Biochemist: The target is a Helicobacter type II toxin-antitoxin system toxin of the RelE/ParE family: MQLEIQAPAFKEIQKDFDRKTQEQIIEKLAYFAQNYESIIQTKNVEKLQNSDVYKYRLSLDIRAIFITYYEYENGIIVILSVTSRQNAYKSTKMQKYENLANDFLKSHKTPKKEIK

Our starting binder is a nanobody: QVQLVESGGGLVQAGGSLRLSCAASGRGFSLYSVGWFRQAPGKEREIVGAILAYRTRAYYADSVRGRVTISRDYAQNTVYLQMNSLKPEDTAVYYCAAVEPTTGTVGVDPSDYDYWGQGTQVTVSS

Structure prediction before any mutation:
């Protein structure tokens, strides 16, 4: 699988965690994408109720919120948010995650150059 | 500080392939966006493509799109440029460059990058 961390999620990583933890988060997410088929079958991955949105346990206290998206050749793990365990389970966050997922799906047709 | 060393350049016939490597030393390379640039004789340094810190999907310049692939090995702190269907106009010195991103944008200008390798020569004969 390929990895794509959405800009809001990357800003959360930069804002909420120290440099060492940011490195670990990025490296663990890359490892997850490389080993998707085995990791998706574990207790570390959980589907959020009534959605195609998933949670991945990065550590005891850190969750990545993601969806999968498939192009003709490859699947992509799309990281919508990286947040605390406590925040990841709040019902008030579900609409945010669904909105982020829908925004990606609506706009994502082919890879394009991003510009400031 | 990060230090970058390119390798894998050389002489290849038109239609051939090369894989360039950008090996990094130093901590936190996984947080860096990496760009590949090239400079042909008498020309300005131009982007070939870039891979952002927060995604594995790369950006490619139109002149090379469909012929190059950028990939990243986080465990080895290395970024690769696979070049296929090489043409004489691909002859250049190829550089890798790195920057810590401020936002989710692709830096396409050399001035957007803080750290540079020494370059590796690619020569494509007809």
């Amino acid at each position: 699988m390929q990895l794509e961390i959405q800009a809001p999620a990357f800003k959360e990583i930069q804002k909420d965690f120290d440099r060492k933890t940011q490195e670990q988060i990025i490296e663990k997410l890359a490892y997850f994408a490389q080993n998707y088929e085995s990791i998706i079958q574990t207790k570390n991955v959980e589907k959020l109720q009534n959605s195609d949105v998933y949670k991945y346990r990065l550590s005891l206290d850190i969750r990545a919120i993601f969806i999968t998206y498939y192009e003709y050749e490859n699947g992509i793990i799309v990281i919508l948010s990286v947040t605390s365990r406590q925040n990841a389970y709040k019902s008030t966050k579900m609409q945010k995650y669904e909105n982020l997922a829908n925004d990606f799906l609506k706009s994502h047709k082919t890879p394009k150059k991003e510009i400031k | 500080q990060v230090q970058l060393v390119e390798s894998g350049g050389g002489l290849v016939q038109a239609g051939g392939s090369l894989r360039l490597s950008c090996a990094a030393s130093g901590r936190g390379f996984s947080l860096y966006s990496v760009g590949w640039f090239r400079q042909a004789p008498g020309k300005e340094r131009e982007i070939v493509g870039a891979i952002l810190a927060y995604r594995t999907r790369a950006y490619y310049a139109d002149s090379v799109r469909g012929r190059v692939t950028i990939s990243r090995d986080y465990a080895q702190n290395t970024v690769y440029l696979q070049m296929n269907s090489l043409k004489p106009e691909d002859t250049a010195v190829y550089y890798c460059a790195a920057v810590e991103p401020t936002t989710g944008t692709v830096g396409v200008d050399p001035s957007d990058y803080d750290y540079w390798g020494q370059g590796t020569q690619v020569t494509v004969s007809s």

How does it sit?

Structural biologist: Every structure and binding effect we discuss is computed, not measured. Numbering is sequential along each chain, and residues are the nanobody's unless assigned to the target. In CDR2, Tyr54 and Thr56 pair backbones with a target strand at Ile5 and Leu3. CDR1's Leu31 and framework Tyr74 lean on a target helix, while Ala53 and CDR3's Pro101 pack against target Phe10.

Biochemist: Trial 1 is L31R/Y59Q. Leu31 touches target Arg19, Gln22 and Glu23; Tyr59 has no steady partner. Any binding benefit?

Structural biologist: None, it's a predicted liability. No reliable pose emerges. Arginine may be repelled by target Arg19, though either substitution could be responsible.

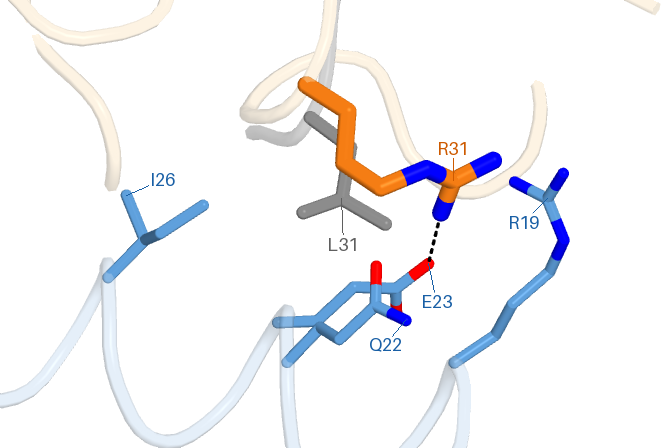
L31R near target Arg19, Gln22 and Glu23, with the old side chain gray, the new orange and target residues blue. Throughout, dashed lines are the polar contacts of just the one model drawn; the description keeps to bonds found in a majority of the models.

Biochemist: Trial 2 is R57K/Y59F. Arg57 salt-bridges target Glu71 and hydrogen-bonds to target His108; Tyr59 is unengaged. Would this improve on the parent sequence, our best so far?

Structural biologist: No, it's predicted to be a lateral change. Lys57 only grazes target Glu71 and Pro111, while Phe59 rests against target Lys113, perhaps offsetting the loss.

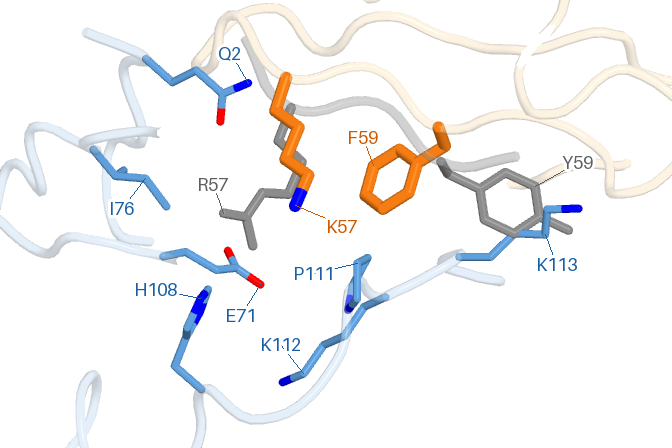
R57K/Y59F near target Glu71, His108, Pro111 and Lys113.

Biochemist: Explain what trial 3, L31I/A53D, does to binding. Leu31 lies on the target helix, Ala53 on target Phe10.

Structural biologist: It impairs predicted binding, and the placement becomes uncertain. Burying a carboxylate against an aromatic ring is plausibly costly, but that effect isn't isolated.

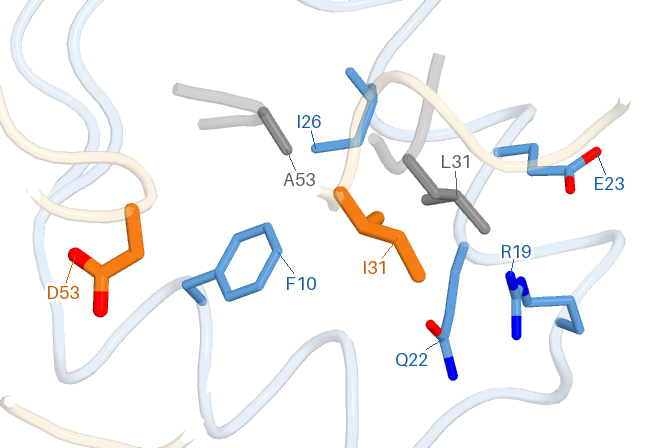
L31I/A53D near target Phe10, Arg19 and Gln22.

Biochemist: Trial 4 is T56P/R57S. Thr56 hydrogen-bonds to the backbone of target Leu3, and Arg57 reaches target Glu71 and His108. Any benefit?

Structural biologist: None, it's a computed liability, without a dependable pose. Proline lacks an amide hydrogen for strand pairing, and serine cannot form a salt bridge; either could matter.

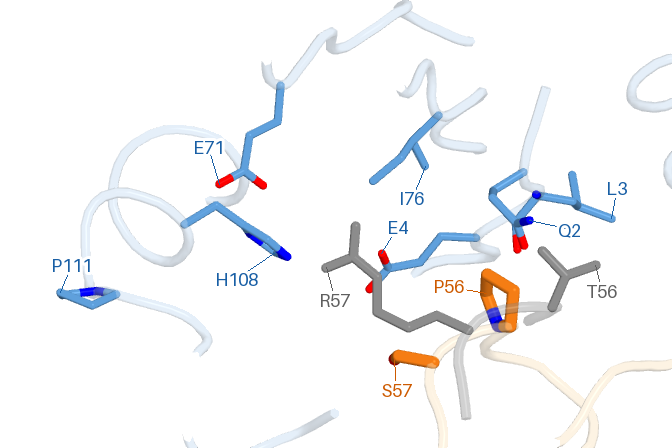
T56P/R57S near target Leu3, Glu71 and His108.

Biochemist: Trial 5 is L52K/Y54I. Leu52 makes no lasting contact; Tyr54 packs against target Ile5 and Phe10. Would switching improve our hit?

Structural biologist: No, a predicted setback. The docking is unresolved, so I can only suggest that isoleucine fits there less well than a ring, or that lysine disturbs the loop.

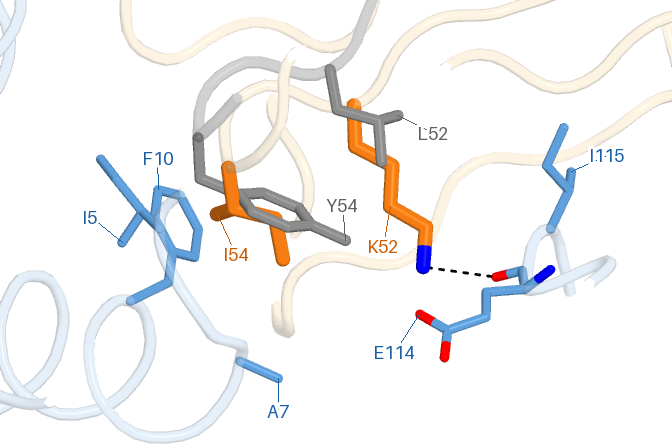
L52K/Y54I near target Ile5, Phe10 and Glu114.

Biochemist: Trial 6 is Y32S/A53Y. Tyr32 brushes target Arg19, and Ala53 meets target Phe10. What happens to binding?

Structural biologist: It's predicted to weaken, with no convincing arrangement. Tyrosine may overcrowd alanine's space, or removing Tyr32 may loosen CDR1.

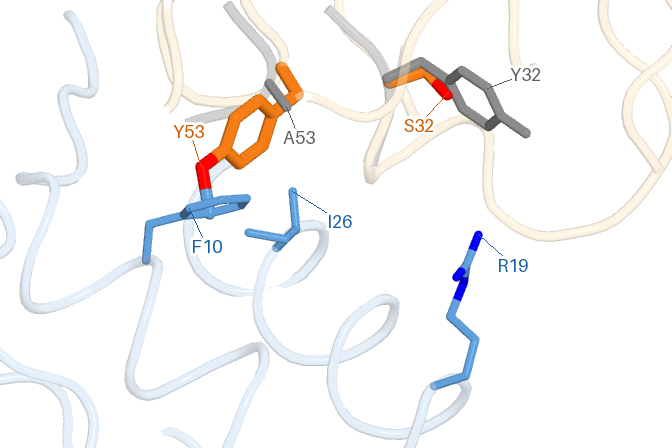
Y32S/A53Y near target Phe10, Arg19 and Ile26.

Biochemist: Trial 7 is L31G/D112I. Leu31 covers target Arg19, Gln22 and Glu23; Asp112 has no stable target contact. Any gain?

Structural biologist: None, it's a modelled liability, and the pose is doubtful. Glycine probably sacrifices packing against the helix, though D112I may contribute.

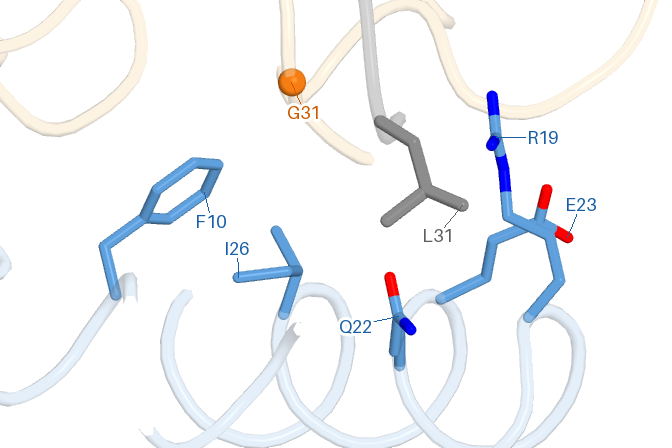
L31G near target Arg19, Gln22 and Glu23.

Biochemist: Trial 8, L31I/G104D, changes that same helix-facing leucine and a glycine without a regular partner. Would it beat the parent sequence?

Structural biologist: No, the prediction is about level. Ile31 keeps target Arg19 and Gln22 but loses Glu23, and Asp104 meets target Ala7. Isoleucine seems tolerable, which points suspicion toward A53D in trial 3.

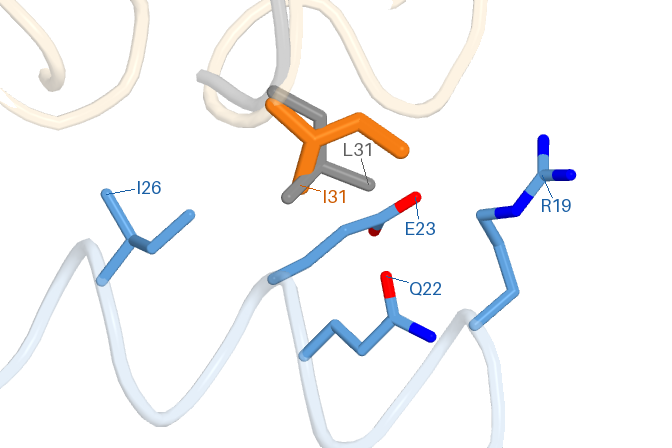
L31I near target Arg19, Gln22 and Glu23.

Biochemist: Trial 9 is L31I/Y54F, altering the helix contact and the ring against target Ile5 and Phe10. Explain its effect.

Structural biologist: It impairs modelled binding, leaving no trustworthy pose. Since Ile31 is tolerated in trial 8, position 54 may prefer a ring with some polarity, although no tyrosine hydroxyl contact explains this.

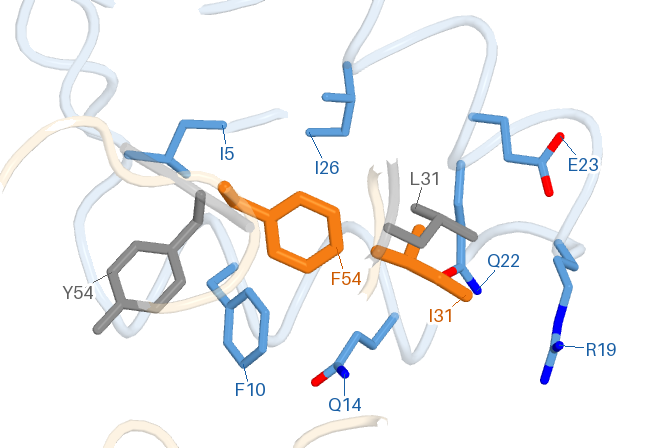
L31I/Y54F near target Ile5, Phe10, Arg19 and Gln22.

Biochemist: Trial 10 is R57P/E100D. Arg57 salt-bridges target Glu71, as Glu100 does target Arg19. Any binding benefit?

Structural biologist: None, it's a predicted liability. The complex is poorly defined. Proline removes a charge and constrains the backbone, while the shorter aspartate may struggle to reach its partner.

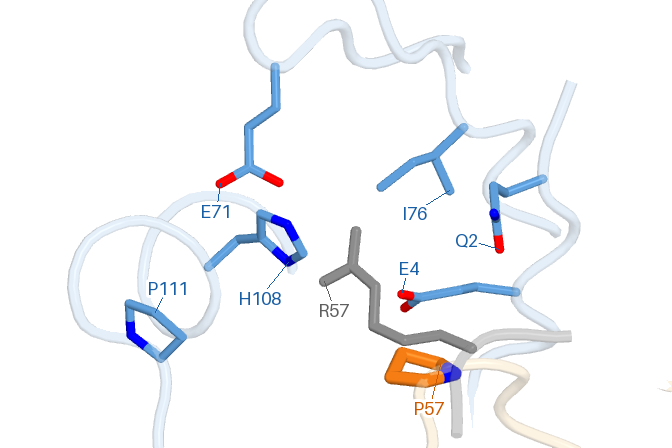
R57P near target Gln2, Glu71 and His108.

Biochemist: Trial 11 is G28M/Y59R. Gly28 skims target Glu23; Tyr59 holds nothing steadily. Would adopting it help?

Structural biologist: No, a computed setback, with no clear placement. The contacts don't explain it, though CDR1 might need glycine's flexibility.

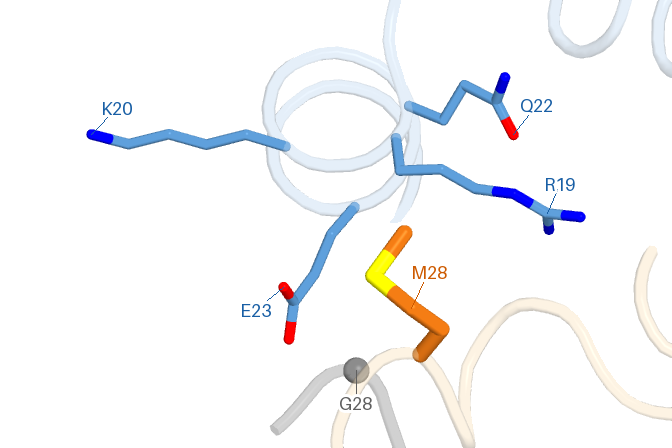
G28M near target Lys20 and Glu23.

Biochemist: Trial 12 is L52Y/E100S. Leu52 lacks a consistent partner, and Glu100 pairs with target Arg19. What does this do?

Structural biologist: It reduces predicted binding, and the orientation is uncertain. Losing the salt bridge without compensation could hurt, as could extra bulk at 52.

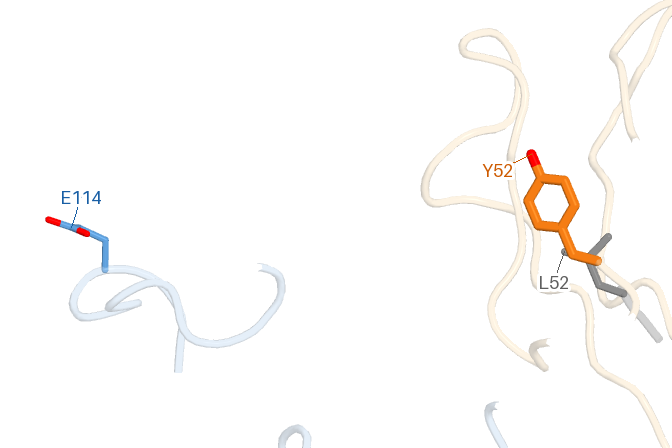
L52Y near target Glu114.

Biochemist: Trial 13 is R55K/E100Y. Arg55 and Glu100 form salt bridges with target Glu4 and Arg19, respectively. Any benefit?

Structural biologist: No predicted benefit, no harm. The pose shifts, and Lys55 only brushes target Leu3 and Ile5. Tyr100 hydrogen-bonds to target Gln14 and Gln22 and packs against target Gln14 and Arg19, possibly compensating for the lost bridges.

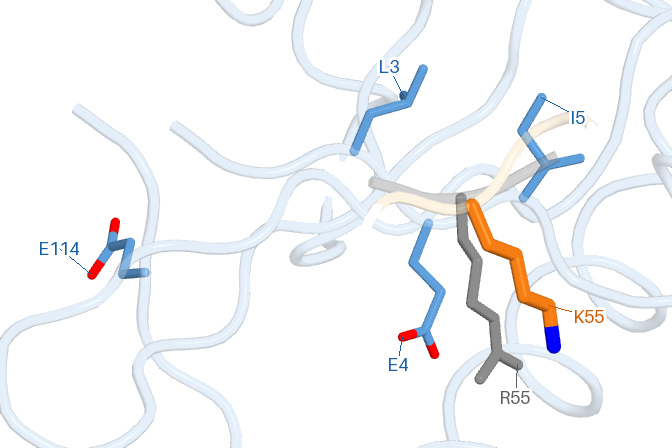
R55K near target Leu3, Glu4 and Ile5.

Biochemist: Trial 14 is Y59S/V106T. Neither Tyr59 nor Val106 steadily touches the target. Would swapping the parent sequence for this improve our hit?

Structural biologist: Yes, a large predicted improvement, and it becomes the parent sequence. The nanobody repositions: Ser59 packs against target Ile115, which Thr106 grazes. Arg57 gains a backbone hydrogen bond to target Gln2, while Tyr54 loses its packing on target Ile5. A small residue at 59 may permit better seating, but neither substitution can be credited alone.

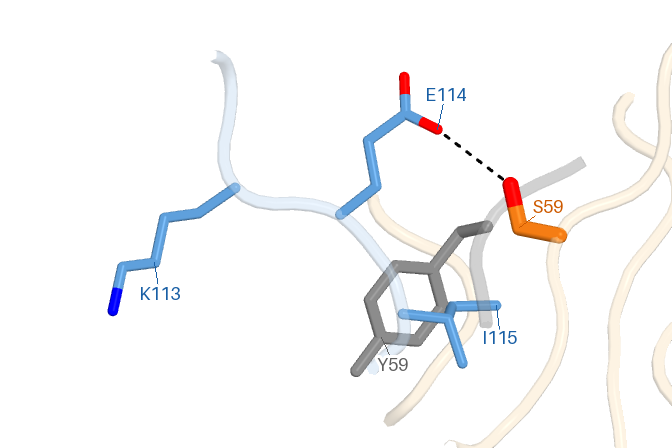
Y59S near target Lys113, Glu114 and Ile115.

Biochemist: Trial 15 is L31I/Y54H. Leu31 touches target Arg19, Gln22 and Glu23; Tyr54 pairs backbones with target Ile5 and leans on target Phe10. Explain the effect on binding.

Structural biologist: It enhances predicted binding, so both substitutions carry forward. Ile31 and His54 keep those contacts. Ser59 and Val108 lose their packing against target Ile115, and Arg27 approaches the like-charged target Lys20, so the contacts don't explain the gain. Histidine's smaller, polar ring may suit the strand edge, but its contribution isn't isolated.

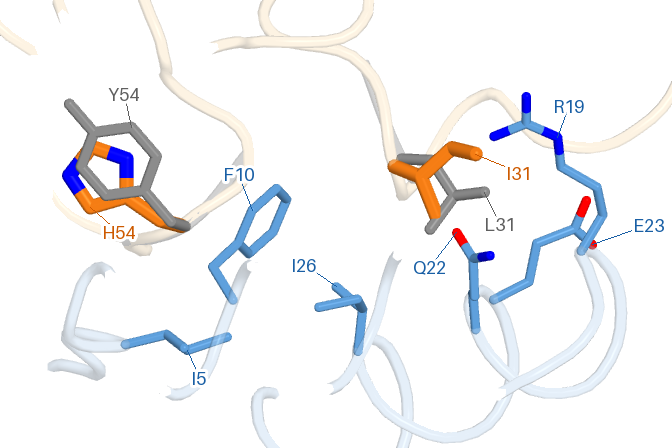
L31I/Y54H near target Ile5, Phe10, Arg19, Gln22 and Glu23.

Biochemist: Trial 16 is S30L/H54Y. Ser30 hydrogen-bonds to and packs against target Glu27; His54 engages target Ile5 and Phe10. Any benefit?

Structural biologist: None, it's a large predicted liability. Leu30 rests on target Glu23 instead. Tyr54 keeps histidine's contacts and adds packing on target Ile5, while Tyr74 trades target Glu27 for Ile26. Losing the hold on target Glu27 may be costly, though restoring tyrosine could share the blame.

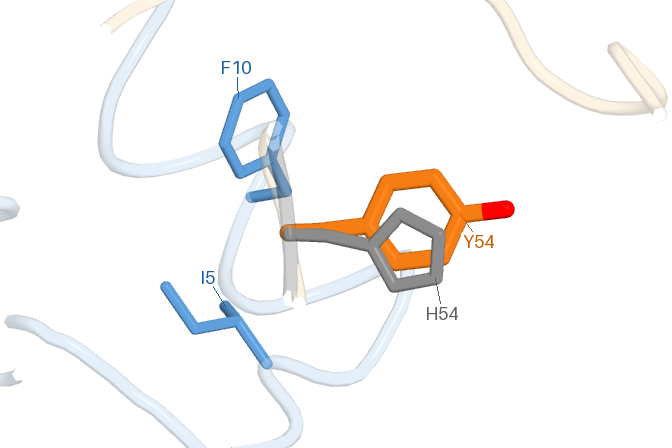
H54Y near target Ile5 and Phe10.

Biochemist: Which design comes out best?

Structural biologist: Trial 15's, carrying L31I/Y54H/Y59S/V106T. Its interface is confidently modelled, and its predicted binding is far better than the starting design's: QVQLVESGGGLVQAGGSLRLSCAASGRGFSIYSVGWFRQAPGKEREIVGAILAHRTRASYADSVRGRVTISRDYAQNTVYLQMNSLKPEDTAVYYCAAVEPTTGTTGVDPSDYDYWGQGTQVTVSS

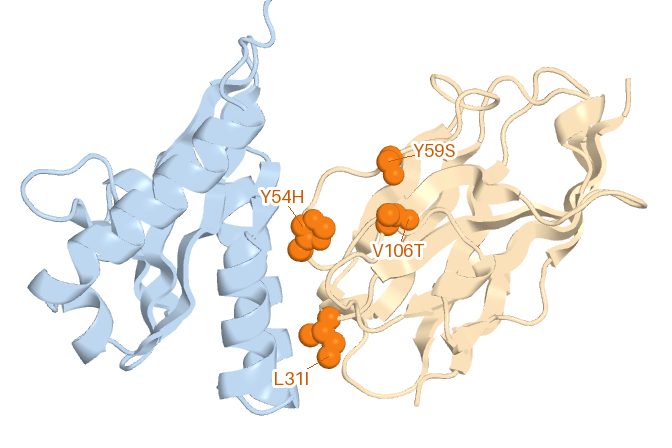
The final complex, with the target pale blue, the binder pale orange and side chains differing from the start as orange spheres.

Biochemist: What does this target want from a binder?

Structural biologist: The predictions favor CDR2 backbone pairing, from His54 and Thr56 to target Ile5 and Leu3, with Arg57 reaching target Gln2 and Glu71. Around target Phe10, they favor small Ala53, a polar ring at 54 and Pro101. The target helix suits a branched aliphatic residue at 31, with small, polar Ser30 and aromatic Tyr74 at target Glu27. Position 100 seems to need reach toward target Arg19, through glutamate or tyrosine. At the periphery, Ser59 and Thr106 are favored together.

They disfavor proline at 56 or 57, charge or bulk at 53, lysine or tyrosine at 52, purely hydrophobic residues at 54, arginine or glycine at 31, and leucine at 30. Each warning is an inference from paired substitutions.